Editing a minibinder against the MHD1 domain of C11E3.02c

The target is the MHD1 domain of the uncharacterized Schizosaccharomyces pombe protein C11E3.02c.

Target sequence: KDMLEIYSDLKQMIHVLQEYHNEEYRIGSFEGFFQPFIDSWLDNVEASAEQWFLRSLEKDNFDENSSEGQYSSSIVDLFHAFHQAFRTLEGFEWEDDLANARFFTRFFRVIYIVLSKYTQWT

Starting binder sequence: SSMSLKELKEKYPDDPKAVYKFIKENAKKMSKSEFKELKDFLEKRVKESKSPKYSMIYQLAYYLLGALRIADKLDEEIVKALEAKIEEHLNN

Every structure and every effect on binding described here is predicted by computation, not measured.

The first design changes K to E at position 47, in the binder's third helix, and the modelled interface deteriorates. The edit reverses a charge, but neither version has a reliable placement on the target, so contacts cannot explain the result. The starting sequence remains the template, meaning the best design so far, on which each new edit is made.

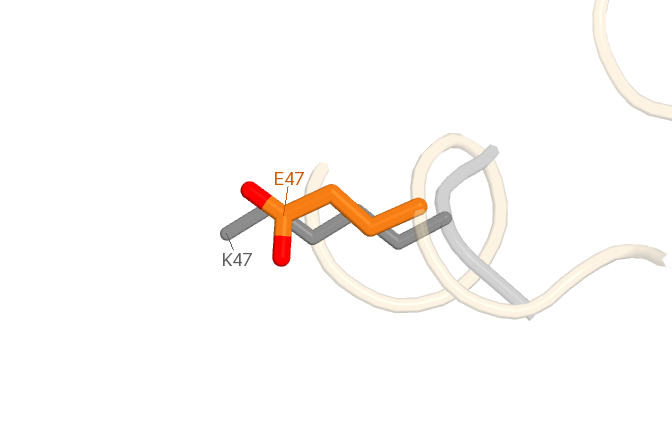
K to E at position 47, with the old side chain gray and the new one orange; target residues, blue in close-ups, are too distant to appear here. Each close-up shows one of several predicted models, with close polar atoms joined by dashes; a bond that most other predictions lack is treated as absent in the text.

With Q to G at position 59, in the binder's fourth helix, the modelled interface also deteriorates. Glycine removes the side chain and tends to destabilize helices, which may matter, although the binder's placement is still uncertain. The template keeps Q59.

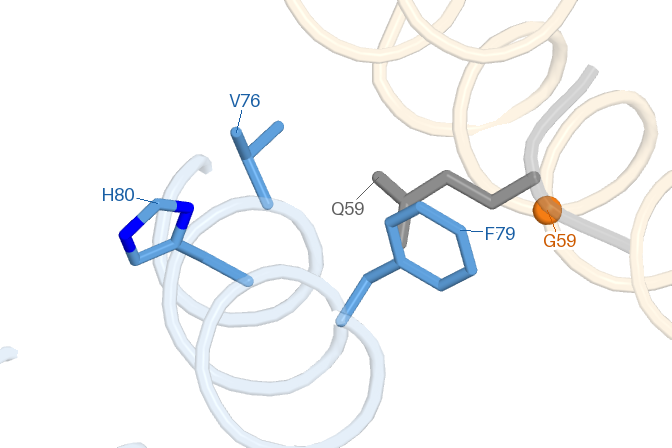
Q to G at position 59, with target V76, F79 and H80.

The next design pairs Y to M at position 63 with K to V at position 73, both in the fourth helix. The modelled interface probably deteriorates. An aromatic ring and a positive charge go together, and there are no dependable contacts to separate their effects. Neither edit is kept.

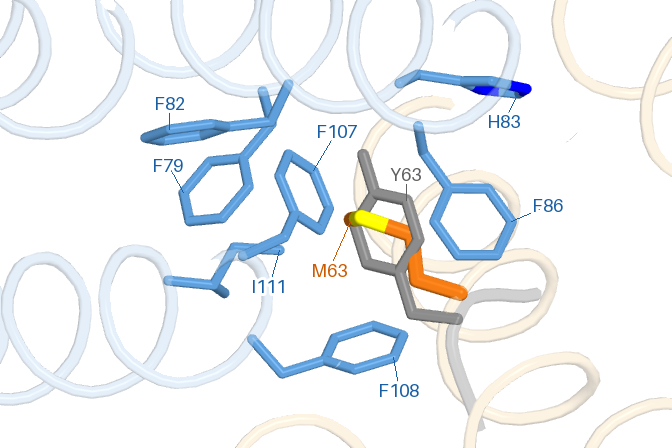
Y to M at position 63, with target residues including F79, F86, F107 and F108.

Combining E to K at position 43, in the third helix, with Y to A at position 62, in the fourth, makes the modelled interface deteriorate. The charge reversal, the loss of the ring or both could be responsible, and the binder's position remains unresolved. The template stands.

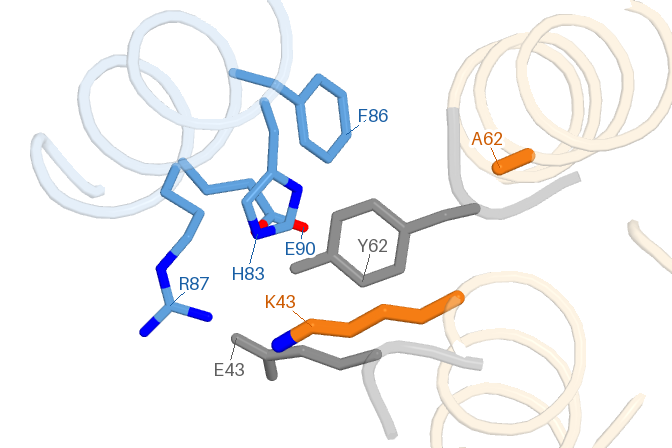
E to K at position 43 and Y to A at position 62, with target H83, F86, R87 and E90.

In the fifth helix, I to D at position 78 comes with K to Y at position 85, and again the modelled interface deteriorates. Aspartate is charged and suits helices poorly, but without a settled placement this is only a possible cause. Both edits are dropped.

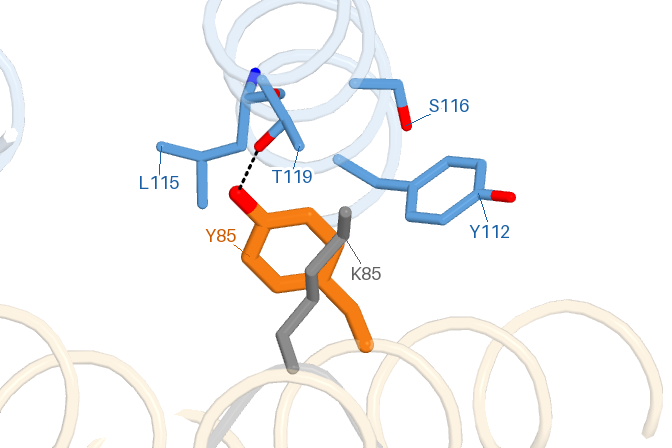
K to Y at position 85, with target Y112, L115, S116 and T119.

Another design makes Y to Q at position 63 and K to R at position 73. The modelled interface deteriorates, still with no trustworthy contacts, and the template is unchanged. Both designs that edit this pair remove binder Y63, which suggests that its ring is useful, though neither isolates it.

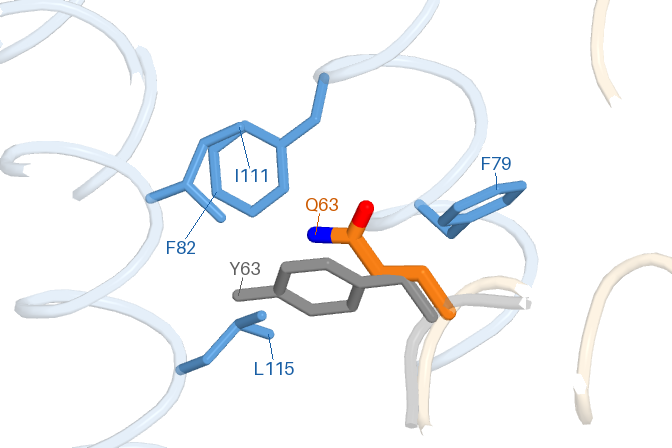
Y to Q at position 63, with the old binder overlaid on the new pose and target F79, F82, I111 and L115 drawn.

Changing G to E at position 66, in the fourth helix, improves the modelled interface greatly. The binder now takes a well-defined position, with its E66 lying against target F86 and F104. Replacing glycine plausibly steadies the helix, and the methylene groups of glutamate offer a surface to the aromatic rings. Target E90 is nearby and shares its negative charge, so the gain seems to come despite some repulsion. This design becomes the template.

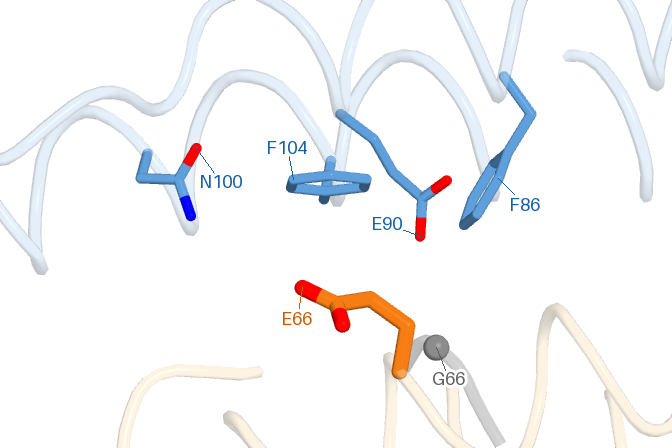
G to E at position 66, with target F86, E90, N100 and F104.

Next come Q to M at position 59 and Y to K at position 62, and the modelled interface deteriorates sharply. In the template, binder Q59 touches target F79 and H83 and hydrogen-bonds to the backbone of F79. Binder Y62 rests against target H83, F86, R87 and E90, with a hydrogen bond to E90. After the edits, the binder can no longer be placed reliably. Losing either set of interactions could account for this, and neither edit is retained.

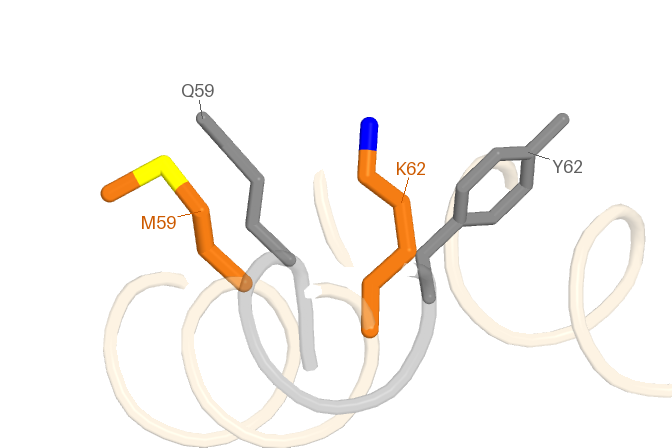
Y to K at position 62 and Q to M at position 59, with the old binder overlaid on the new pose and no target residue near enough to draw.

H to Y at position 89, in the fifth helix, leaves the modelled interface about the same. Histidine contacts target Y71 and W121 and hydrogen-bonds to Y71, whereas tyrosine meets target F79. Elsewhere, binder Y63 gains target F107 and F108, and binder E77 forms a salt bridge with target R109, but binder E43 and Y62 lose interactions with target H83. The gains and losses may cancel. The template keeps H89.

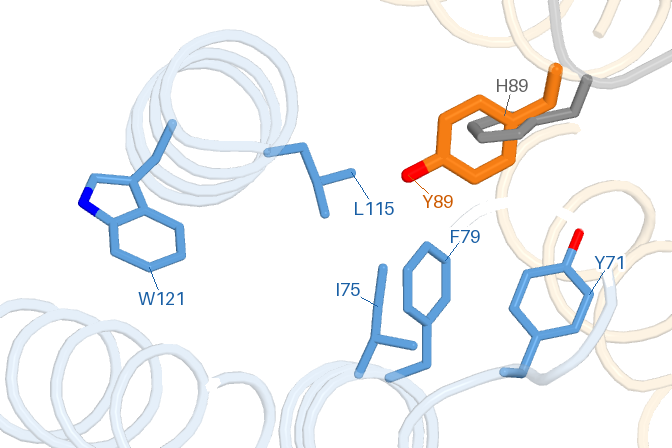
H to Y at position 89, with target Y71, I75, F79, L115 and W121.

When the edit is K to I at position 73, the modelled interface deteriorates severely. The lysine, at the end of the fourth helix, lies against target L98; with isoleucine, the binder's placement becomes uncertain. A branched hydrophobic side chain may be a poor substitute for a long, flexible, charged one here. K73 stays.

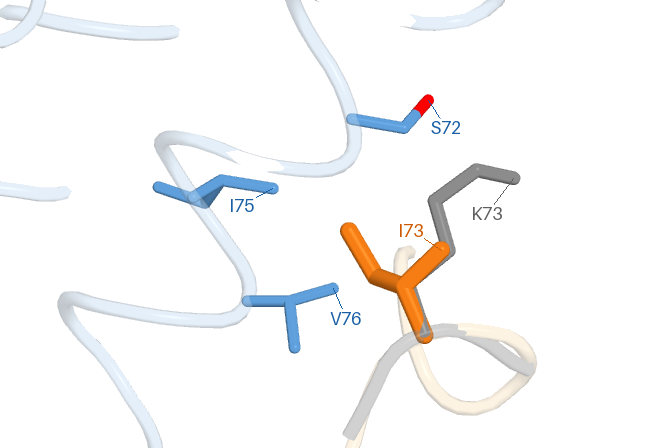
K to I at position 73, with the old binder overlaid on the new pose and target S72, I75 and V76 drawn.

With Q to F at position 59, the modelled interface improves. Glutamine's backbone hydrogen bond and its contact with target H83 give way to a ring nestled among target I75, L78, F79, F82 and L115. This hydrophobic patch appears to reward a large nonpolar side chain. The binder also shifts: its E43 and V46 now meet target F79, while E43 gives up its hydrogen bond to target H83 and salt bridge to target R87. F59 joins E66 in the template.

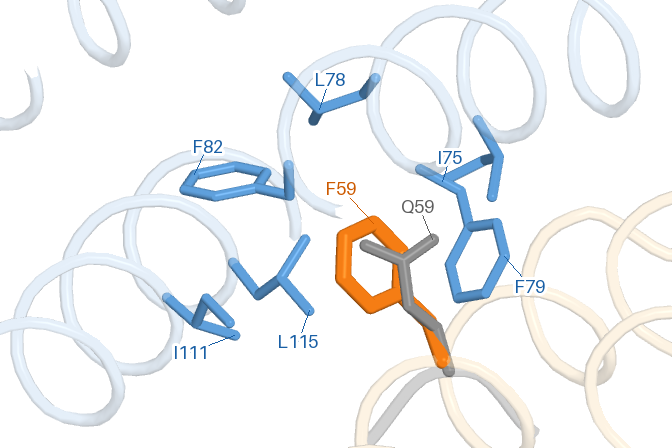
Q to F at position 59, with the old binder overlaid on the new pose among target I75, L78, F79, F82, I111 and L115.

The following design combines P to G at position 52, early in the fourth helix, with L to T at position 74, in the loop after it. The modelled interface improves slightly. Proline leans on target Y71, while glycine only grazes target E68, S72 and I75. Threonine keeps leucine's contact with target A101 but loses target F108, and binder I70 now reaches both. The smaller loop residue may make room for I70, but neither edit can be credited alone. Both enter the template.

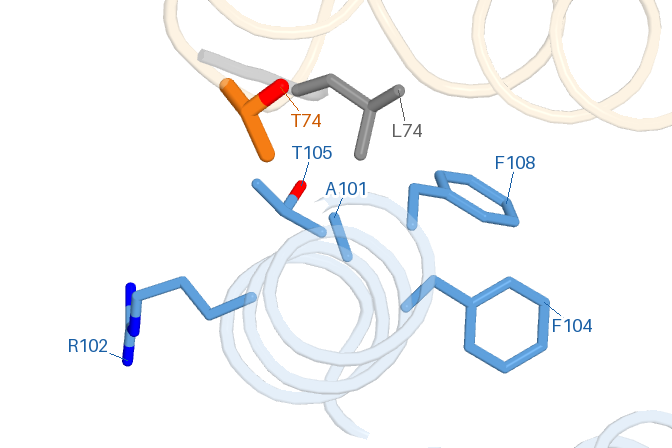
L to T at position 74, with target A101, R102, F104, T105 and F108.

F to V at position 59 causes a large deterioration of the modelled interface. Of the target patch that phenylalanine covers, valine reaches only F79. Binder M56 loses target L115 and binder K85 loses target S116, and new backbone hydrogen bonds from binder G52 and K53 to target Q70 do not compensate. Hydrophobicity without reach seems insufficient, and the template keeps F59.

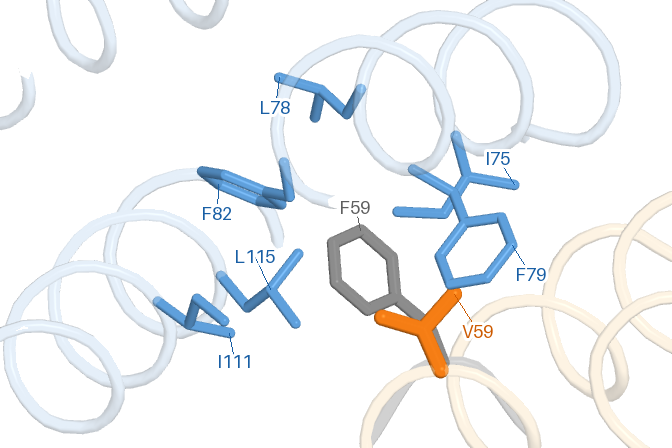
F to V at position 59, with target I75, L78, F79, F82, I111 and L115.

After E to L at position 43, the modelled interface deteriorates greatly. Glutamate lies against target F79, so leucine might seem a natural partner, yet the binder loses its defined placement. That contact does not explain the result; the charge may help orient the binder or support its fold. E43 is retained.

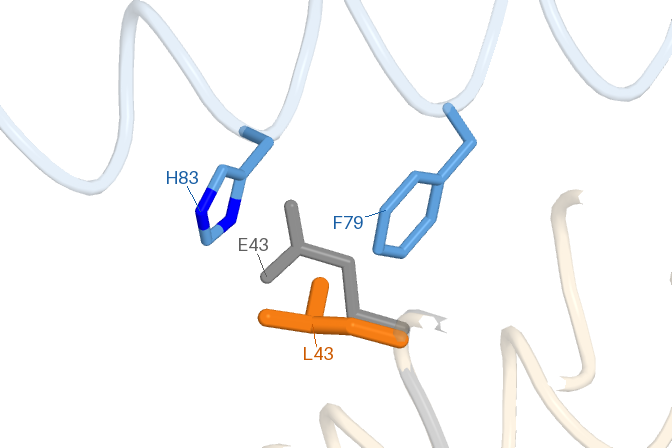
E to L at position 43, with target F79 and H83.

A design with F to M at position 59 and K to Y at position 73 also makes the modelled interface deteriorate sharply. Methionine holds target F79, F82 and L115 but misses I75 and L78. Tyrosine keeps lysine's contact with target D97 and adds target A101, but offers the aspartate no positive charge. Binder Y62 also loses target F79, and binder I78 loses target T105. Poorer filling of the patch, the lost charge or both may be responsible, and neither edit is kept.

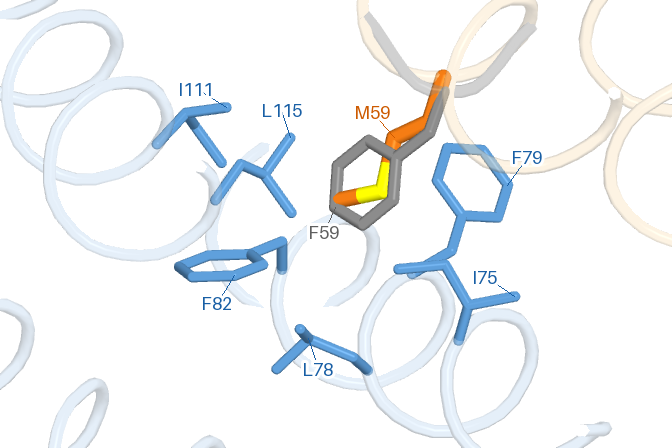
F to M at position 59, with target I75, L78, F79, F82, I111 and L115.

The best design overall carries P to G at position 52, Q to F at position 59, G to E at position 66 and L to T at position 74. Its modelled interface is confidently placed and greatly improved over the start.

Final binder sequence: SSMSLKELKEKYPDDPKAVYKFIKENAKKMSKSEFKELKDFLEKRVKESKSGKYSMIYFLAYYLLEALRIADKTDEEIVKALEAKIEEHLNN

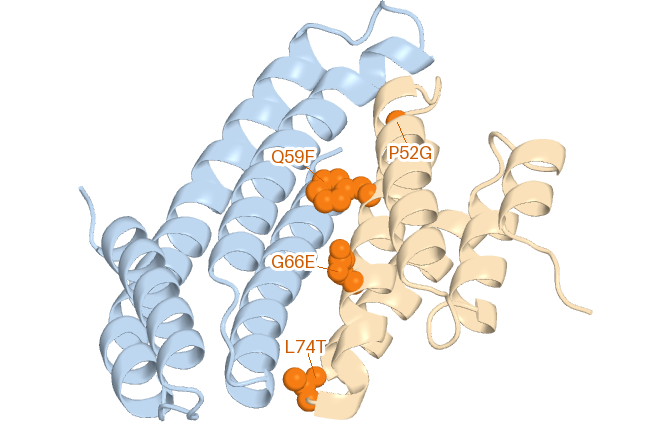
The final complex, with the target pale blue, the binder pale orange and the side chains that differ from the start as orange spheres.

Against this target, the predictions favor a binder whose fourth helix covers a hydrophobic, phenylalanine-rich helical surface. Binder position 66, beside target F86 and F108 in the final complex, does far better with glutamate than glycine, probably through helix stability and packing. Position 59 favors a large aromatic side chain that spans target I75, L78, F79, F82 and L115. Binder M56, Y62, Y63 and I70 extend this face, with Y63 among target F79, F86, F107, F108 and I111. From the fifth helix, binder I78 meets target T105, F108 and R109, and binder K85 meets target Y112 and S116. These supporting roles are inferred from contacts, since no edit isolates them.

The predictions also favor keeping binder E43 and K73 charged and, slightly, having G52 and T74 together. They disfavor shrinking F59 to valine or placing leucine at 43 or isoleucine at 73, and paired edits give weaker grounds for leaving Y62 and Y63 intact. Added hydrophobic bulk is predicted to help where it fills the target's nonpolar patch, but a nonpolar neighbour alone is a poor reason to remove a charge.